Target, a DUF1543 domain-containing protein from Sphingomonadaceae: MKLYLVEIGGMRDGSLFESHEVHALVAETESALVALCNARFADIMHAAHIDGWTSFAVHPRPALDAARQERLFLVELGQNAPDHVRERHDYHLITATSGKDAARSARTQAKGWHIDAVVDLDELALAMGVALQRSADGERPVPDYQSRYLRLSSKTLAARSQETDVERPPALQDAEKI

Starting design, a 73-residue minibinder: MTAVDKLEQAYDEAKAAGTLEALNKFRPKMLAVQKQLKDDGVDGSSKEYLQFVRIEQAFMDLFVAIARRDAAQ

A model of the two together, with the target as the first chain:
Amino acid sequence: MKLYLVEIGGMRDGSLFESHEVHALVAETESALVALCNARFADIMHAAHIDGWTSFAVHPRPALDAARQERLFLVELGQNAPDHVRERHDYHLITATSGKDAARSARTQAKGWHIDAVVDLDELALAMGVALQRSADGERPVPDYQSRYLRLSSKTLAARSQETDVERPPALQDAEKI
Amino acid sequence: MTAVDKLEQAYDEAKAAGTLEALNKFRPKMLAVQKQLKDDGVDGSSKEYLQFVRIEQAFMDLFVAIARRDAAQ
């Protein structure tokens, strides 16, 4: 079981470029993640698709865990360039004791960037009924990154989601990324 | 009562109905509330946003479970 931060891409009506959104989900496996994404995101945009994800190992929240002072934050940074149409974004994982401290740390590393979002990933995981697993030294949860293009479909989920009678589509579709 | 509290009530009704049809009618309401939260600048660590994420996860789990049940006929 993992917490996934999944990037969903697609086209909105009248847009010249793709839109991208990051969403949090809990799933047992990558196959389960895809099924959940099909259920939630298949119709949010034209040609909706997964572009990849960041994942963290999680466990059932133990009632006896000591209150953790240091938490993992995801900070979205934005930058406007004078000759650029789109705002640039960057994402930092920061261990801090508060969202204010996470934002301060992010600004110190990225002069000229503004804070677009600060997300407490430990609180997010707890709201979803899980807790982030820490490394043996206890410093911070370990991210696992995957780039993977997968077109979403609400119909595919409803028809055959668990039978695994999907004849393996030929590996001729090499648009997928690692 | 907040928009997310109303959404949770609508989710409980869709769950009680227990059909893909009810869940498909619920999904647009969930998308609208998410847009409202973003437009209102609700922080991703806020109690309101965390409540929304919990509803979203529950919806996805239930939708997949019911879709699999129906496909097994």
């Amino acid at each position: 079981m993992k917490l996934y931060l999944v990037e969903i891409g697609g086209m909105r009506d009248g847009s010249l470029f793709e839109s991208h959104e990051v969403h949090a989900l809990v799933a047992e496996t990558e196959s389960a993640l895809v099924a959940l994404c099909n259920a939630r995101f298949a119709d949010i945009m034209h040609a909706a698709h997964i572009d990849g994800w960041t994942s963290f190992a999680v466990h059932p929240r133990p009632a006896l865990d000591a209150a953790r002072q240091e938490r993992l934050f995801l900070v979205e940074l934005g930058q406007n360039a004078p000759d650029h149409v789109r705002e640039r974004h960057d994402y930092h994982l920061i261990t801090a004791t508060s969202g204010k401290d996470a934002a301060r740390s992010a600004r110190t590393q990225a002069k000229g960037w503004h804070i677009d979002a600060v997300v407490d990933l430990d609180e997010l995981a707890l709201a979803m009924g899980v807790a982030l697993q820490r490394s043996a030294d206890g410093e911070r949860p370990v991210p696992d990154y995957q780039s993977r293009y997968l077109r979403l479909s609400s119909k595919t989920l409803a028809a055959r989601s668990q039978e695994t009678d999907v004849e393996r589509p030929p590996a001729l579709q090499d648009a997928e990324k690692i | 009562m907040t928009a997310v509290d109303k959404l949770e009530q609508a989710y409980d009704e869709a769950k009680a109905a227990g059909t893909l049809e009810a869940l498909n009618k619920f999904r647009p309401k969930m998308l609208a509330v998410q847009k409202q939260l973003k437009d209102d600048g609700v922080d991703g660590s806020s109690k309101e946003y965390l409540q929304f994420v919990r509803i979203e996860q529950a919806f996805m789990d239930l939708f997949v479970a019911i879709a699999r049940r129906d496909a097994a006929q």

The site was a largely nonpolar surface made of two helical stretches of the target, Ala35 to Arg40 and Glu123 to Met128, together with strand residues Val26 and Val118 to Asp120 and the loop residue Leu157.

The binder's third helix lay across this surface. Its Leu50 and Val53 sat near target Leu124, its Glu56 formed a salt bridge with target Arg40, and its Gln57 hydrogen-bonded to the backbone of target Val26. Further along, binder Met60, Phe63 and Val64 covered the area around target Leu36 and Ala39. The binder's second helix and the following loop supplied the other contacts.

Every structure and outcome here came from computation, with nothing measured in an assay. Each mutant was built from and compared with the incumbent, the best design up to that point.

## Mutant 1: Q57A, V64M, R68A

With Q57A, V64M and R68A, all in the third helix, the modelled interaction became much weaker. The binder could not be placed reliably, so only the old contacts offered clues. Alanine could not reproduce Gln57's hydrogen bond to target Val26 or its reach toward Met128. Methionine also put a longer chain where Val64 had fitted against target Ala35, Leu36 and Leu157, while Arg68 had only grazed Ala35. The starting design remained the incumbent.

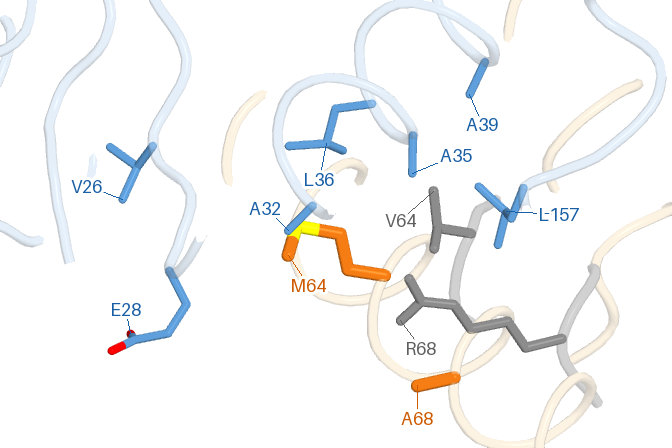
V64M and R68A near target Ala35, Leu36 and Leu157, with old side chains in gray, new ones in orange and target residues in blue. In every panel, a dashed line is a polar contact in that particular model; the text counts only contacts that most of the models share.

## Mutant 2: Q34S, S45E

Q34S in the second helix and S45E in the following loop were strongly disfavored by the calculation, and no dependable pose emerged. Binder Gln34 had hydrogen-bonded to target Arg40, and Ser45 to the backbone of target Val118. Serine may have been too short to keep the first bond. Glutamate, which cannot donate a side-chain hydrogen bond, may also have been repelled by target Asp120. Neither mutation was kept.

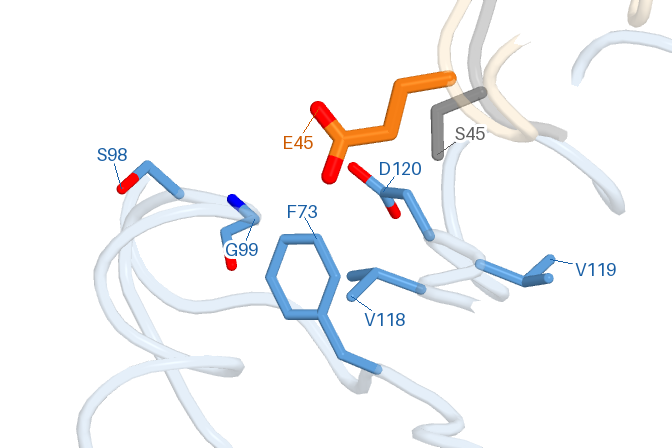
S45E beside target Val118, Val119 and Asp120.

## Mutant 3: R27E, Q57V, F59H

Combining R27E, Q57V and F59H weakened the modelled interaction greatly and left the binder's position uncertain. In the incumbent, Arg27 on the second helix and Gln57 on the third had bonded to the target backbone at Ala39 and Val26, respectively. Neither glutamate nor valine could offer the same hydrogen-bond donor, a plausible cause of the loss. Binder Phe59 had only brushed target Ala39 and Arg40. The incumbent stood.

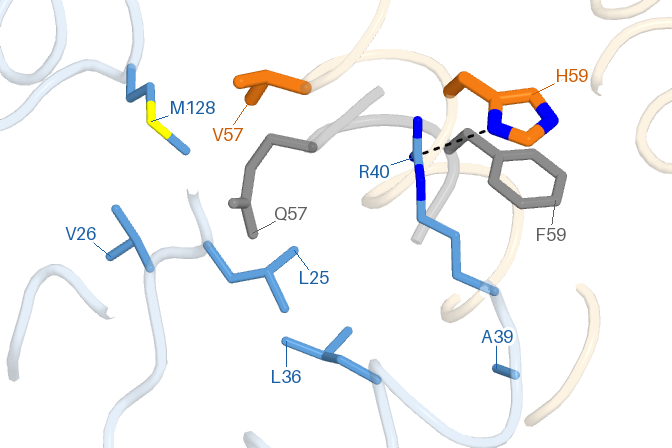
Q57V and F59H with target Val26, Ala39, Arg40 and Met128.

## Mutant 4: Q57H, R68E

The calculation disfavored the pair Q57H and R68E. Histidine preserved the backbone hydrogen bond to target Val26 and the packing against Val26 and Met128, and it also reached Leu25. Binder Glu68 lightly touched target Leu157, where arginine had grazed Ala35, and binder Arg54 settled against target Ala127. These contacts did not explain the decline, and the mutant was dropped.

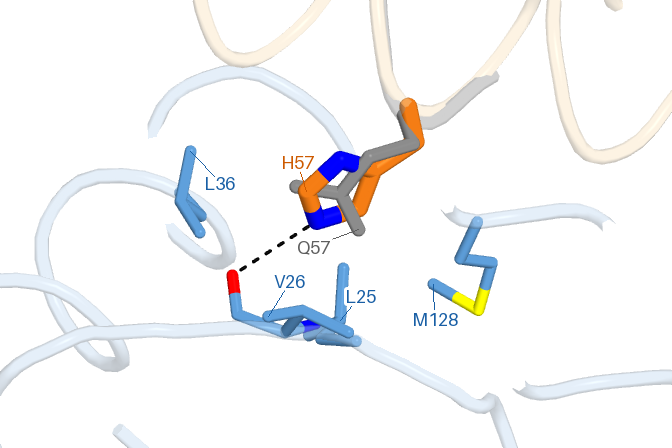
Q57H among target Leu25, Val26, Leu36 and Met128.

## Mutant 5: E56Y, A67Y

E56Y and A67Y, both in the third helix, gave a far weaker modelled interaction with no trustworthy pose. Tyrosine at binder position 56 removed the negative charge that had paired with target Arg40. The other tyrosine added bulk where Ala67 had made no consistent target contact. The missing salt bridge seemed the simpler explanation, though the two effects were not separated. Both mutations were discarded.

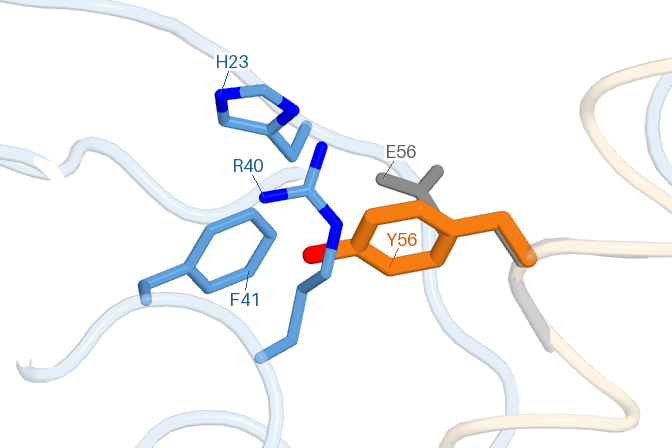
E56Y near target His23, Arg40 and Phe41, with the mutant laid onto the incumbent's pose.

## Mutant 6: R27K, E56R, V64M

The set R27K, E56R and V64M was heavily disfavored, and its binding geometry was unresolved. E56R put a positive charge opposite target Arg40, probably turning attraction into repulsion. Lysine kept the charge at binder position 27 but may have missed the backbone of target Ala39, and methionine may have crowded the patch around target Ala35 and Leu36. The incumbent was unchanged.

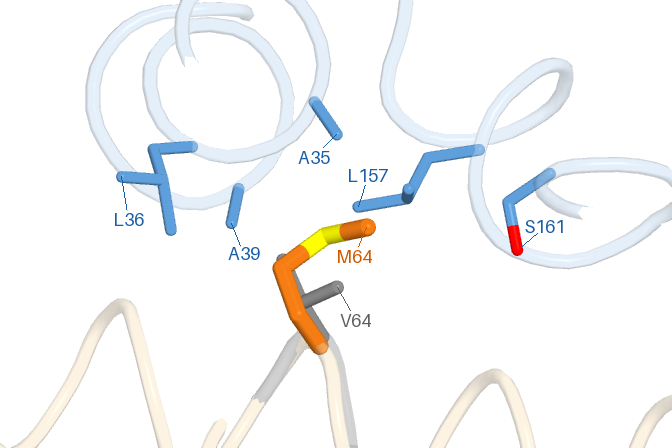
V64M near target Ala35, Leu36 and Leu157, with the mutant superimposed on the incumbent's pose.

## Mutant 7: R54F, V64W

After R54F and V64W in the third helix, the modelled interaction was much weaker, and the complex could not be predicted with confidence. Binder Arg54 had made only glancing contact with target Ala127, whereas Val64 had nestled among target Ala35, Leu36 and Leu157. Tryptophan's double ring was plausibly too large for that space, although the phenylalanine could have contributed. Neither was carried forward.

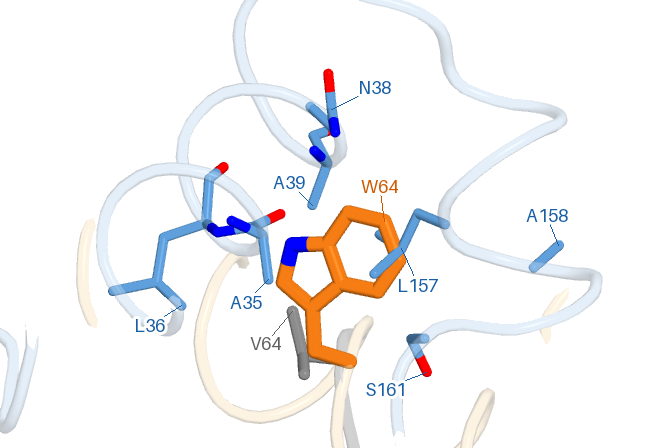
V64W beside target Ala35, Leu36, Ala39 and Leu157, with the mutant placed in the incumbent's pose.

## Mutant 8: M30Q, D61M, R68H

M30Q, D61M and R68H together weakened the modelled interaction. On the binder's second helix, Gln30 scarcely reached target Arg40, against which methionine had packed, and Leu31 lost target Ile44. On the third helix, Met61 gained packing with target Leu36 and Arg54 with target Ala127, while His68 had no lasting contact. The gains apparently did not cover the losses, and the starting design stayed in place.

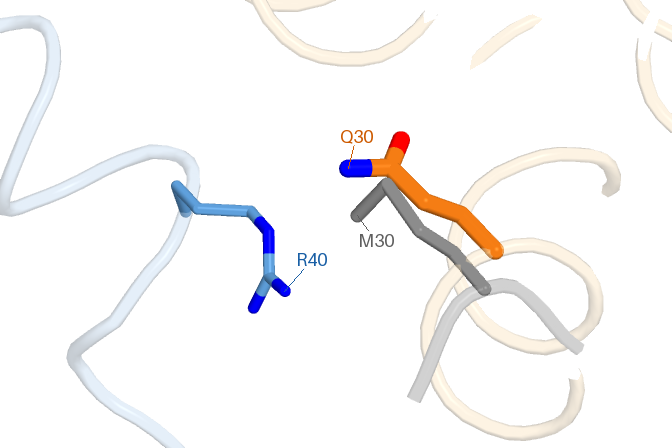
M30Q next to target Arg40.

## Mutant 9: M30Y, E56F, V64I

The calculation strongly disfavored M30Y with E56F and V64I, and it settled on no reliable pose. Binder Met30 and Glu56 had both rested against target Arg40, so two aromatic rings there removed the charge pairing and may have crowded the arginine. Isoleucine added only one carbon at binder position 64, and its share of the loss was unknown. The mutant was set aside.

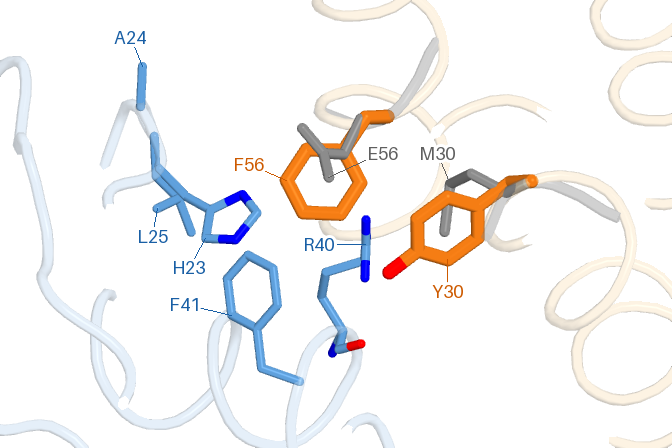
E56F and M30Y around target His23, Arg40 and Phe41, with the mutant overlaid on the incumbent's pose.

## Mutant 10: S45N, D61V

With S45N in the loop and D61V in the third helix, the modelled interaction became much stronger. Serine had bonded to the backbone of target Val118 alone, whereas asparagine bonded to that of both Val118 and Asp120. An amide can donate and accept hydrogen bonds at separate atoms, which suits an exposed strand.

Binder Val61 only skimmed target Leu36, as aspartate had, but removing a charge beside a nonpolar surface may also have helped. Binder Arg27 gained a bond to the backbone of target Arg40 and a salt bridge with target Asp43, while Leu31 lost target Ile44. Credit could not be divided between the mutations, and both passed into the new incumbent.

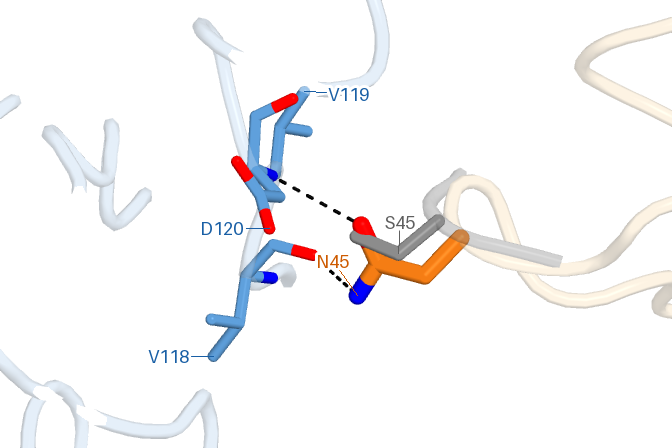
S45N alongside target Val118, Val119 and Asp120.

## Mutant 11: Q57H, M60Y, R68E

Q57H, M60Y and R68E were favored by the calculation. Binder Tyr60 lay against target Ala39 and Arg40, where methionine had contacted Leu25, Leu36 and Arg40. His57 kept the packing with target Val26 and Met128 without the hydrogen bond, and Glu68 merely grazed target Ala35. Binder Arg27 lost its two new interactions, and Gln34 lost its bond to target Arg40.

An aromatic ring is often a good neighbor for arginine, and the other two mutations had been disfavored as a pair in mutant 4. That pointed toward Tyr60, but the background had also changed, so its effect was not isolated. This mutant became the incumbent.

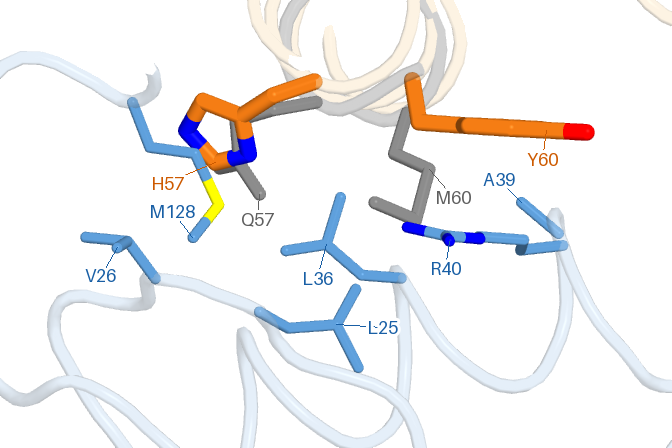
M60Y and Q57H with target Val26, Ala39, Arg40 and Met128.

## Mutant 12: V64S, E68P

Introducing V64S and E68P late in the third helix made the modelled interaction weaker. Serine retained valine's contact with target Ala35 but lost Leu36, and proline had no stable partner. The binder shifted, its Phe63 leaving target Ala39 and its Arg27 regaining the salt bridge with target Asp43. Reduced nonpolar packing, a helix distorted by proline, or both could have been responsible. The incumbent was retained.

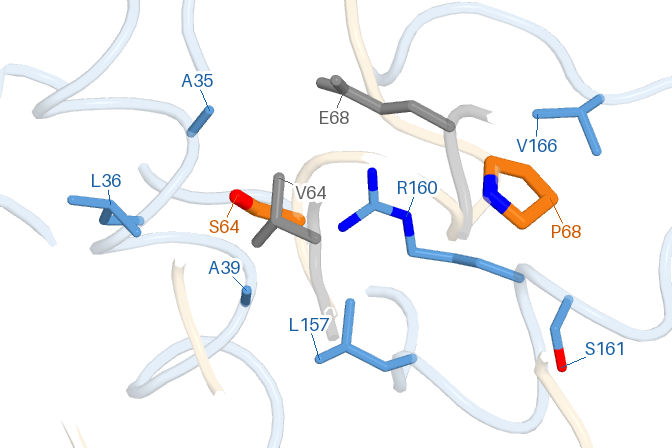
V64S and E68P near target Ala35, Leu36 and Leu157.

## Mutant 13: R27L, E56I

R27L paired with E56I was sharply disfavored. Binder Leu27 packed against target Ala39, which arginine had only brushed in the incumbent, but Ile56 lost both the salt bridge and the packing with target Arg40. The pose moved, and binder Leu50, Val53 and Phe63 lost target Glu123, Leu124 and Ala39, respectively. This suggested that the salt bridge had helped position the whole third helix. Neither mutation was adopted.

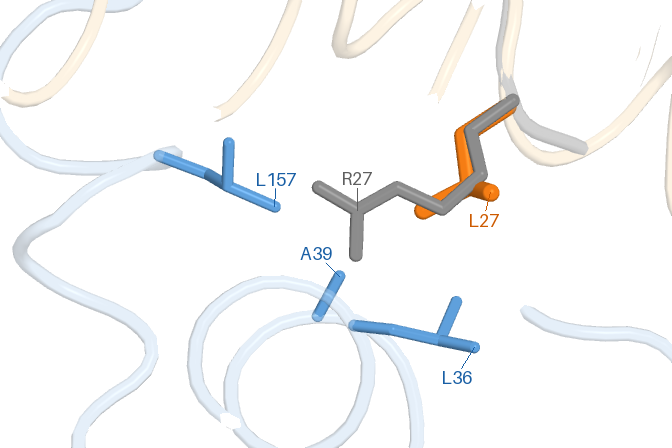
R27L near target Leu36, Ala39 and Leu157, with the old binder laid onto the new pose.

## Mutant 14: V53M, H57Q, V61T

A weaker modelled interaction followed V53M, H57Q and V61T, all in the third helix. Binder Gln57 recovered its bond to the backbone of target Val26, and Thr61 stayed at the fringe of target Leu36. Met53 kept target Leu124 but lost Met128, and binder Arg54 met target Ala127 in a shifted pose. Methionine may have fitted less well than compact valine, and the restored hydrogen bond did not rescue the combination. The incumbent held.

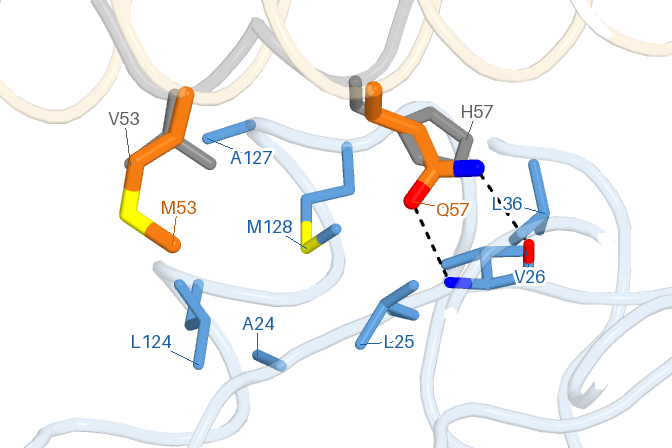
H57Q and V53M with target Val26, Leu124, Ala127 and Met128.

## Mutant 15: E56Q, H57I

E56Q and H57I weakened the modelled interaction severely, leaving no credible pose. Glutamine resembled glutamate in shape but lacked the charge that had paired with target Arg40. Isoleucine, branched close to the backbone, may have fitted poorly where histidine had met target Val26 and Met128. Either could have explained the loss, and neither was kept.

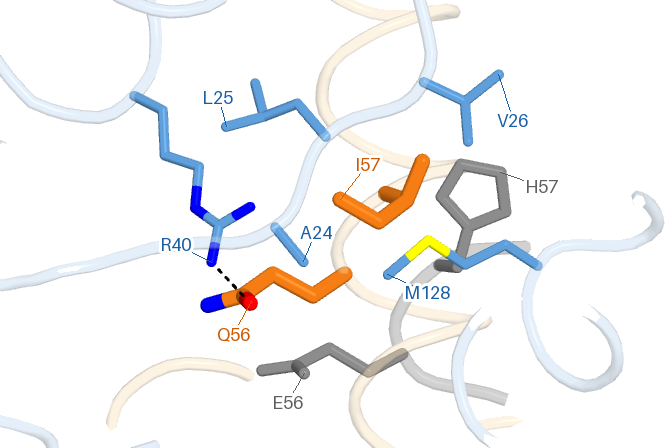
H57I and E56Q near target Val26, Arg40 and Met128.

## The best design

The best design overall was mutant 11, which carried S45N, Q57H, M60Y, D61V and R68E. Its interface was confidently predicted, and its modelled interaction was much stronger than that of the starting design.

Final sequence: MTAVDKLEQAYDEAKAAGTLEALNKFRPKMLAVQKQLKDDGVDGNSKEYLQFVRIEHAFYVLFVAIAERDAAQ

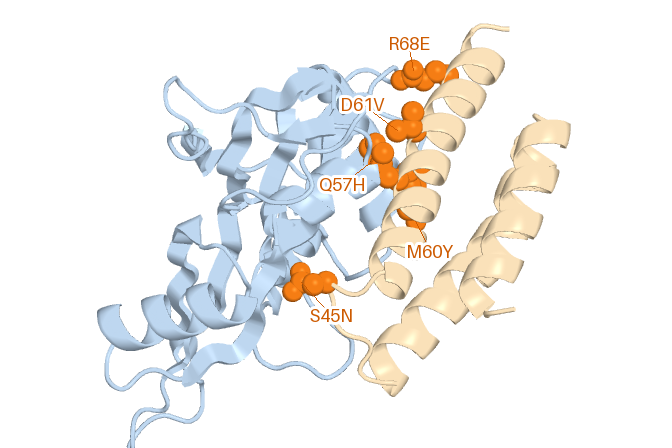
The whole final complex, with the target in pale blue, the binder in pale orange and side chains that differ from the start as orange spheres.

## What the predictions favored

The predictions favored a mostly nonpolar helical face with glutamate at binder position 56, opposite target Arg40. Toward one end, binder Leu50 and a compact Val53 covered the target helix around Leu124. Toward the other, aromatic Tyr60 and Phe63 met target Ala39, with Tyr60 also against Arg40, and a small nonpolar Val64 fitted target Ala35 and Leu36. Binder position 57 accommodated histidine or glutamine against target Val26 and Met128. Asparagine at loop position 45, bonded to the backbone of target Val118 and Asp120, was favored together with valine at binder position 61.

Because mutations always came in groups, the warnings rested on patterns. Every mutant that replaced Glu56 was strongly disfavored, as was every one with alanine, valine or isoleucine at position 57. All replacements of Val64, larger or more polar, also occurred in disfavored mutants. On thinner evidence, the predictions argued against an acidic residue at binder position 45, a long side chain at 53 and proline within the third helix.